The target is a cold-shock domain (CSD) protein from Pedobacter, possibly just one domain of the full protein. The site was mostly a face of beta strands and their adjoining loops, with a mix of hydrophobic, aromatic and acidic side chains.

Target sequence: MSQQRKGVVAHIDIEQNSGIIIDENCQDIYFSFKDLLSSVTINSWVYFEIVLSDNGLIATNIVAI

Starting nanobody: QVQLQESGGGLVQAGGSLRLSCTYSGQTFSIYRMGWFRQAPGKERETVATIAWVGDRTQYADAVKGRFTISRDNAKDTVYLEMNSLKPEDTAVYYCASKVPRGGGNSYYNWGQGTQVTVSS

Structure prediction before any mutation:
Amino acid sequence: MSQQRKGVVAHIDIEQNSGIIIDENCQDIYFSFKDLLSSVTINSWVYFEIVLSDNGLIATNIVAI
Amino acid sequence: QVQLQESGGGLVQAGGSLRLSCTYSGQTFSIYRMGWFRQAPGKERETVATIAWVGDRTQYADAVKGRFTISRDNAKDTVYLEMNSLKPEDTAVYYCASKVPRGGGNSYYNWGQGTQVTVSS
Repeated sequence: MSQQRKGVVAHIDIEQNSGIIIDENCQDIYFSFKDLLSSVTINSWVYFEIVLSDNGLIATNIVAI
Repeated sequence: QVQLQESGGGLVQAGGSLRLSCTYSGQTFSIYRMGWFRQAPGKERETVATIAWVGDRTQYADAVKGRFTISRDNAKDTVYLEMNSLKPEDTAVYYCASKVPRGGGNSYYNWGQGTQVTVSS
């Protein structure tokens, strides 16, 4: 079961179509642009869900607040 | 590559203060967090304080809360660690580090060379 989390977009890599969210526990959470449900920029606050992938925890269902 | 240069370490009496500086250069656009870490002889390296670029959000180890302050000066490409009320247990090599993404869900710290802080009783 996924838990909804809140965080802020800290980094965007246009070449890799990916970025980093820093959550409320100051954890760094990777995301791919394919998992965005809204446009985001650096400093955007988002809700998201965490899933376990082969490379660790990633953010999905990312929506701008 | 990001290059880091620490300065400001030295010998200080217990109760004293020091300010460490870390100047960063190179491909700094990838940095989204920086931090100070320390390693005492025979111990593992531990986090002292971090600062995230977004909102200048800081975190501190419990052992240094209220005594140490991390900050940055974008105009000088420098991150500081203000250390007050120093104790002998703060004696360690202090490292500056920058966190950069690697892609594929990974990030890593790029480390400086370290600066010695010695607190005498």

All structures and outcomes here were computed, so however believable the binding effects sound, none was measured. Numbering runs sequentially along each chain, with no antibody scheme. Mutations are always in the nanobody, and I mark target residues as such.

Round 1 combined G55S in CDR2 with G104I in CDR3. G55 grazed target N43, and the backbone of G104 hydrogen-bonded to target N55. Predicted binding was weaker than for the starting design, which remained the current lead. No reliable pose emerged. Either glycine may have provided needed room or flexibility, but the pair could not be separated.

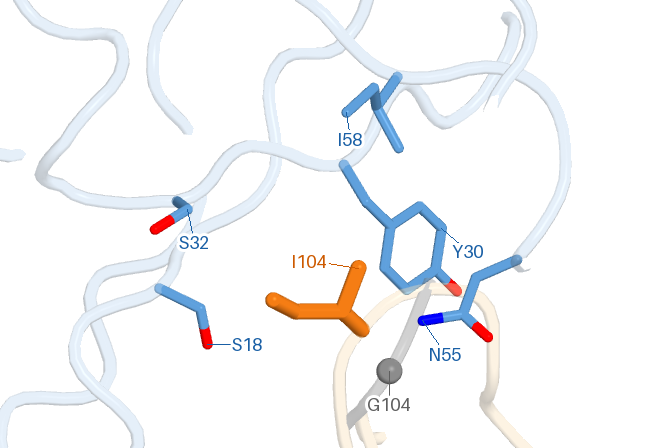
G104I near target S18, Y30, S32, N55 and I58, with the old side chain gray, the new one orange and target residues blue. Only one of the repeated predictions is pictured each time, with dashes for its possible hydrogen bonds; the description keeps to bonds found in a majority of the models.

Round 2 tried N106S in CDR3, where the asparagine brushed target N55. The predicted call was no change in binding. Serine found no stable contact, and losing such a marginal one probably cost little.

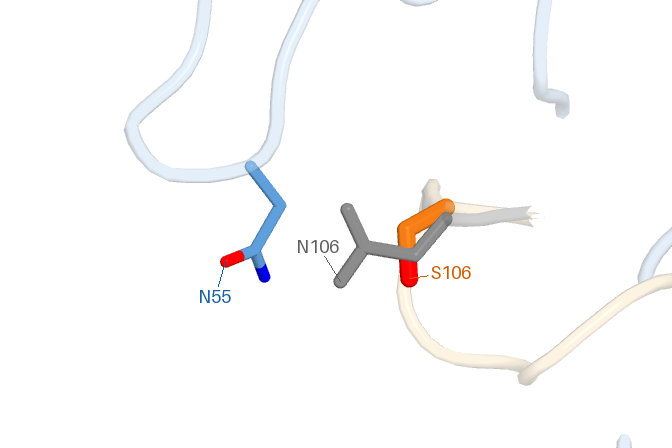
N106S beside target N55.

Round 3 tested A52V in CDR2, where alanine only just reached target I22. With this mutation, binding was expected to strengthen, and it became the current lead. Valine packed against target I22, and nanobody Y32 gained contact with it too. The extra methyl groups likely filled space beside a hydrophobic side chain that alanine had left poorly covered.

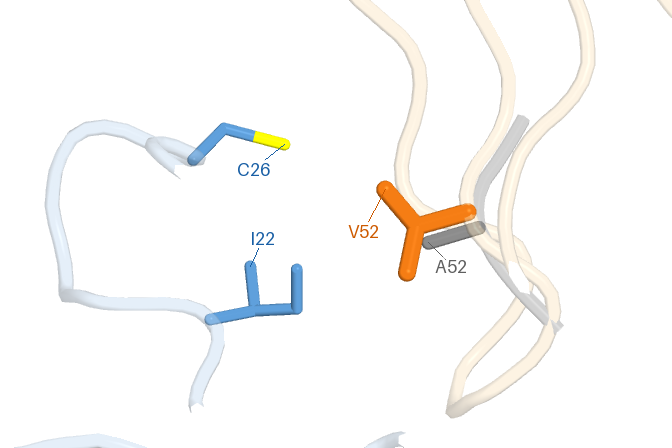
A52V with target I22 and C26.

Round 4 was P101L in CDR3, whose proline rested against target H11 and I20. Modelled binding was on par with the current lead, so proline stayed. Leucine added target G19 and Y30, while nanobody R57 reached target I22. The contacts do not explain why this broader coverage brought no gain.

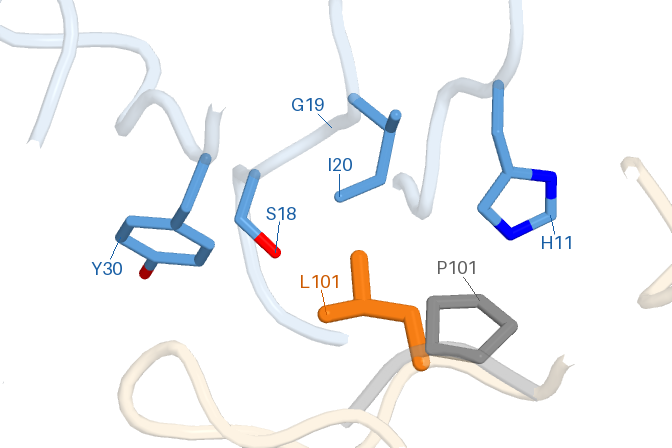
P101L with target H11, S18, G19, I20 and Y30.

Round 5 made R33H in CDR1. The arginine formed a salt bridge with target D28 and a hydrogen bond to the backbone of target C26. The prediction was a large loss of binding, and the mutation was dropped. The model could not place the nanobody with confidence. Histidine is shorter and mostly neutral, so it presumably could replace neither the reach nor the charge of arginine.

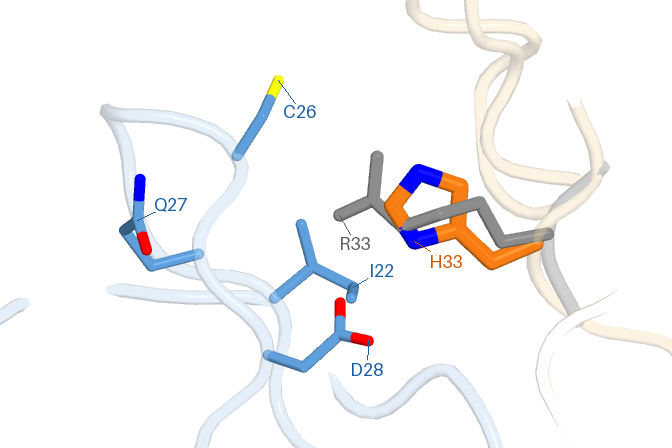
R33H with target I22, C26, Q27 and D28.

Round 6 tried R102K in CDR3, where arginine skimmed target Y30. Binding was expected to persist unchanged, and the current lead stood. Lysine made no lasting contact, suggesting that this arginine contributed little.

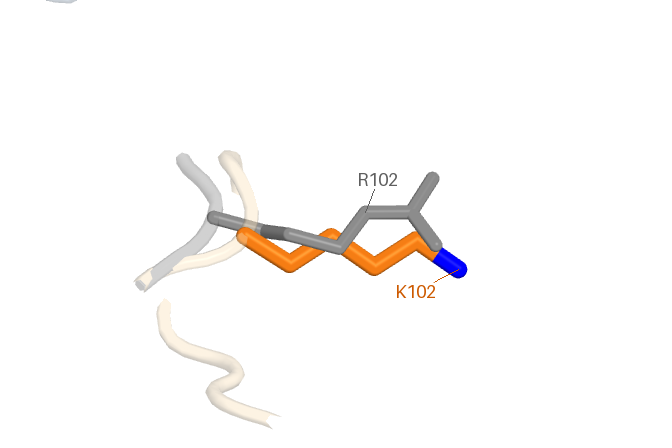
R102K, with no target residue close enough to draw.

Round 7 introduced G105L, at a CDR3 glycine on the fringe of target Y30. Computed binding matched the current lead, and leucine was not kept. It settled against target Y30 and N55, but the G104 backbone bond to target N55 disappeared. The gain and loss may have cancelled.

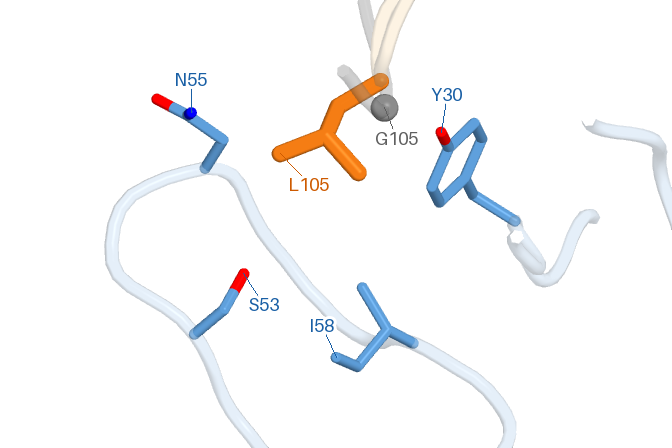
G105L with target Y30, S53, N55 and I58.

Round 8 combined S30D, R33H and G103P. S30 in CDR1 lightly touched target H11, R33 held target C26 and D28, and G103 in CDR3 grazed target Q16 and Y30. The predicted call was reduced binding, so all were discarded. There was no dependable pose. R33H was the likely culprit given round 5, leaving the other mutations unjudged.

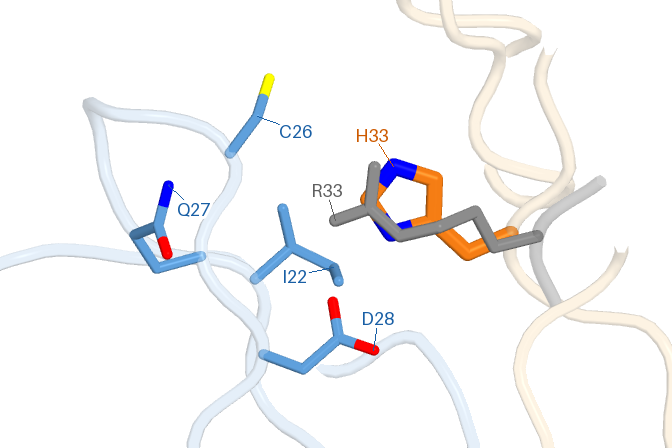
R33H in the triple mutant, with target I22, C26, Q27 and D28.

Round 9 paired P101F with R102S, replacing the proline on target H11 and I20 and the arginine near target Y30. Binding was expected to hold steady, and neither was adopted. Phenylalanine spread across target H11, D13, S18, G19, I20 and Y30, serine brushed target Q16, and G104 lost its bond to target N55. Position 101 apparently had room for a ring, though filling it gave no net benefit here.

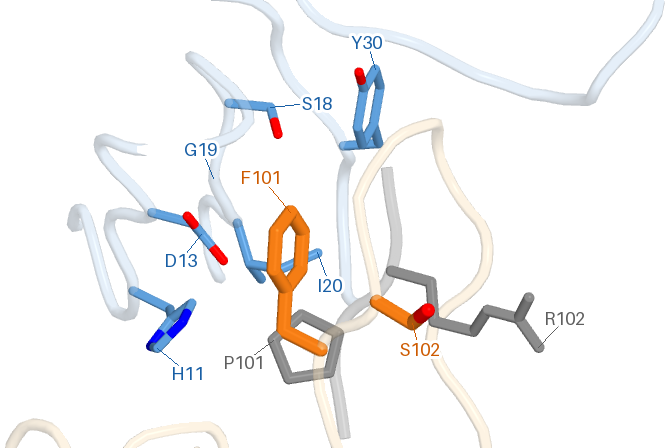
P101F and R102S with target H11, D13, S18, G19, I20 and Y30.

Round 10 changed two CDR2 residues without stable target contacts, through W53F and D56G. Predicted binding was stronger, making this the current lead. Neither new residue engaged the target, but nanobody V54 now packed against target N43. A smaller ring and a flexible glycine may have let the loop settle closer, although neither can be credited individually.

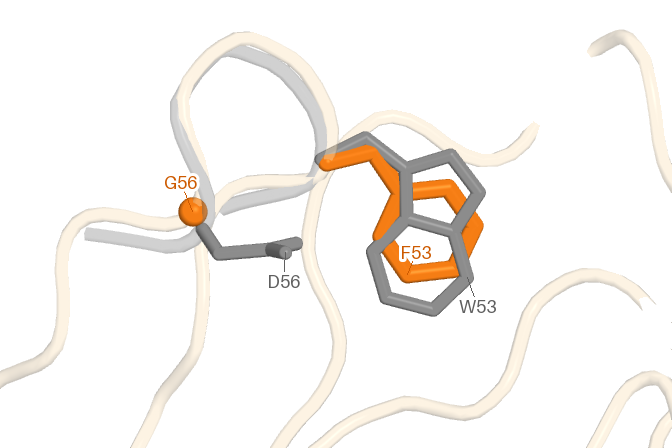
W53F and D56G, with no target residue within drawing range.

Round 11 brought together F29S, P101L and R102S. F29 in CDR1 grazed target H11, P101 now packed only against that histidine, and R102 had no consistent partner. The prediction showed no effect on binding, and none was retained. The serines changed little, while leucine covered target H11, G19, I20 and Y30. Nanobody Y32 lost its contact with target A10, perhaps offsetting that coverage.

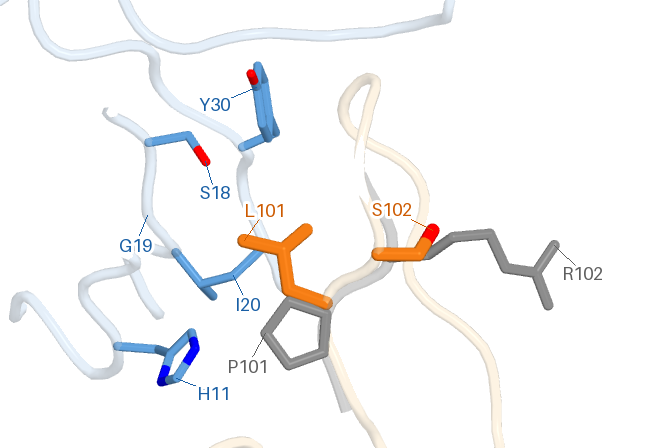
P101L and R102S with target H11, S18, G19, I20 and Y30.

Round 12 tested F29S and P101L, the same two positions by target H11, with R102 intact. Binding was expected to stay level, leaving the current lead in place. S29 still grazed target H11, and leucine spanned target H11, S18, G19, I20 and Y30. Y32 kept its contact this time, so that loss probably did not explain the previous tie.

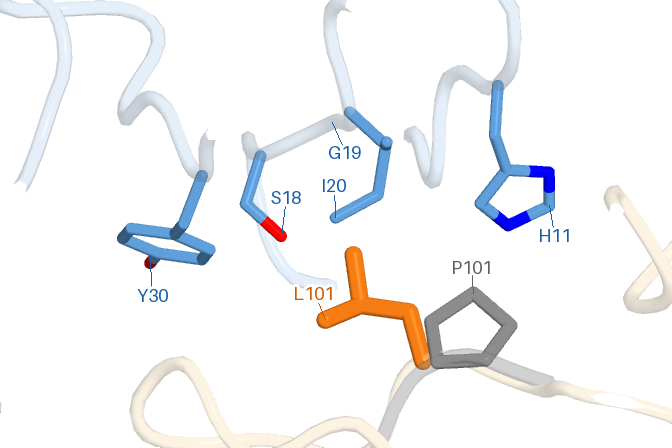
P101L with target H11, S18, G19, I20 and Y30.

Round 13 combined P101L, N106S and Y108W in CDR3. P101 sat on target H11, N106 brushed target N55, and Y108 had no regular contact. Modelled binding exceeded that of the current lead, and all three were carried forward. Leucine covered the same patch as in round 12 plus target Q16, to which its backbone also hydrogen-bonded. S106 lay near target I20 and D28, W108 made no stable contact, and G104 let go of target N55.

P101L and N106S had each been neutral alone on earlier leads. The gain may therefore have come from a joint rearrangement of the loop or an indirect effect of the tryptophan.

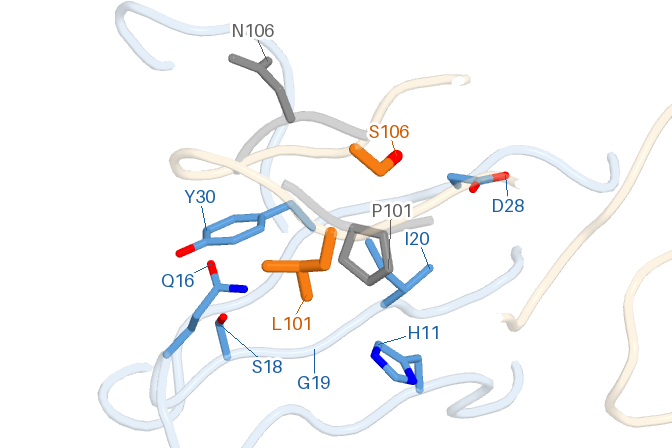
P101L and N106S with target H11, Q16, S18, G19, I20, D28 and Y30.

Round 14 paired Y32T with S106P. Y32 in CDR1 lay across target A10, H11, I20 and D28 and hydrogen-bonded to that aspartate, while S106 skimmed target I20 and D28. The predicted call was sharply reduced binding, and both were rejected. No convincing pose remained. Threonine is too short to mimic tyrosine's ring and distant hydroxyl, which seems the likelier cause, but proline could also have distorted CDR3.

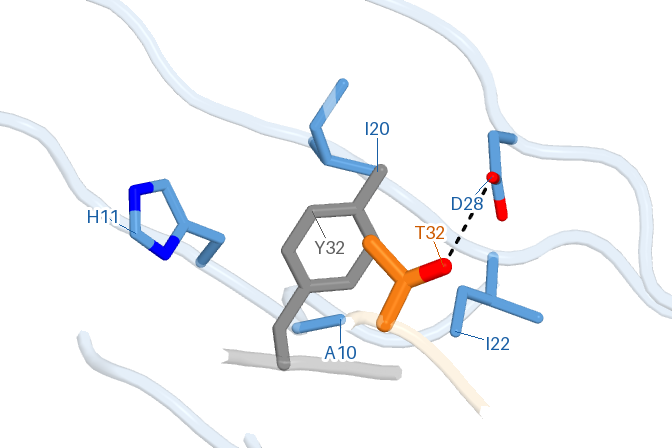
Y32T with target A10, H11, I20, I22 and D28.

Round 15 tried F29S with G55D. F29 grazed target H11, and G55 no longer had a stable contact. Binding was expected to strengthen, and the pair joined the current lead. S29 still grazed target H11, and D55 brushed target V8. Nanobody R57 moved from target C26 to target I22, packing there and hydrogen-bonding to its backbone.

The aspartate may have helped orient R57, since earlier variants containing F29S had only tied, but G55D was never tested alone. Its acceptance also shifted suspicion for round 1 toward G104I.

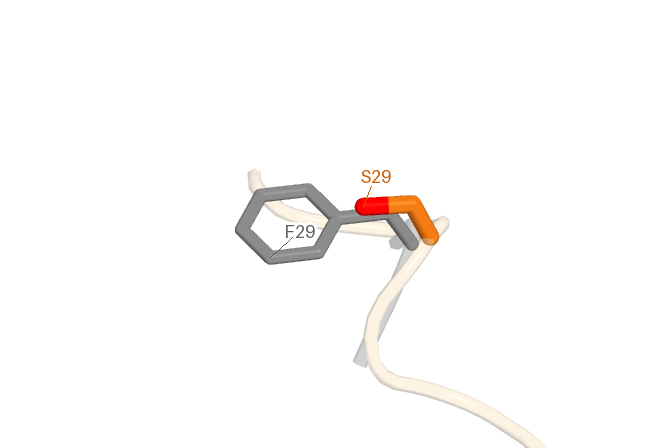
F29S, with no target residue near enough to show.

Round 16 made G105R, at the glycine bordering target Y30. Predicted binding was comparable to the current lead, so glycine stayed. Arginine only brushed target D54 and N55, forming no salt bridge, and L101 lost its packing and hydrogen bond with target Q16. As with leucine here, new contacts seemed to come at a neighbor's expense.

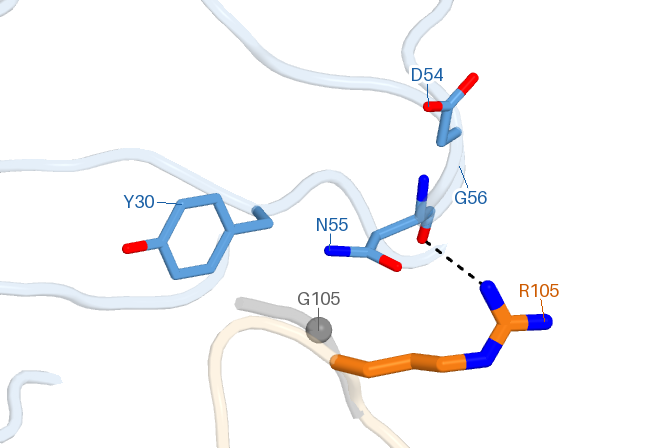
G105R with target Y30, D54, N55 and G56.

The best design was the round 15 lead, carrying F29S, A52V, W53F, G55D, D56G, P101L, N106S and Y108W. Its predicted binding was far better than the start, with a confidently modelled interface.

Final nanobody: QVQLQESGGGLVQAGGSLRLSCTYSGQTSSIYRMGWFRQAPGKERETVATIVFVDGRTQYADAVKGRFTISRDNAKDTVYLEMNSLKPEDTAVYYCASKVLRGGGSSWYNWGQGTQVTVSS

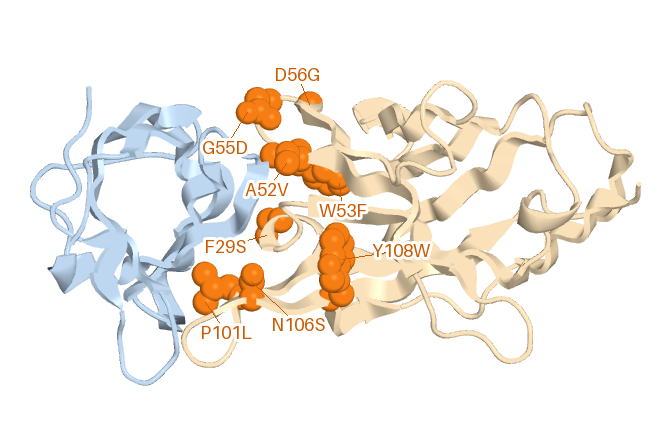
The final complex, with the target pale blue, the nanobody pale orange and side chains that differ from the start as orange spheres.

The predictions favor a binder that surrounds target D28 with positive charge and hydrogen-bond donors. In the final model, R33 and K99 supplied salt bridges, while Y32 and S106 supplied hydrogen bonds. Position 33 appears to need arginine's length and charge, and position 32 an aromatic ring covering target A10, H11, I20 and I22.

Around that core, the models favor compact hydrophobic side chains: V52 against target I22, and V54 against target V8, A10 and N43. R57 bonded to the backbone of target I22 and D23, and Q59 rested on target C26, though neither they nor V54 or K99 were varied. Leucine at 101 covered the patch around target H11 and I20, but featured in a predicted gain only alongside other CDR3 mutations.

The predictions argue against histidine at 33 and, less cleanly, against shrinking Y32, adding bulk at 104 or placing proline at 106. Changes at 102 and 105 offered no predicted benefit, and wider contact alone was often not enough.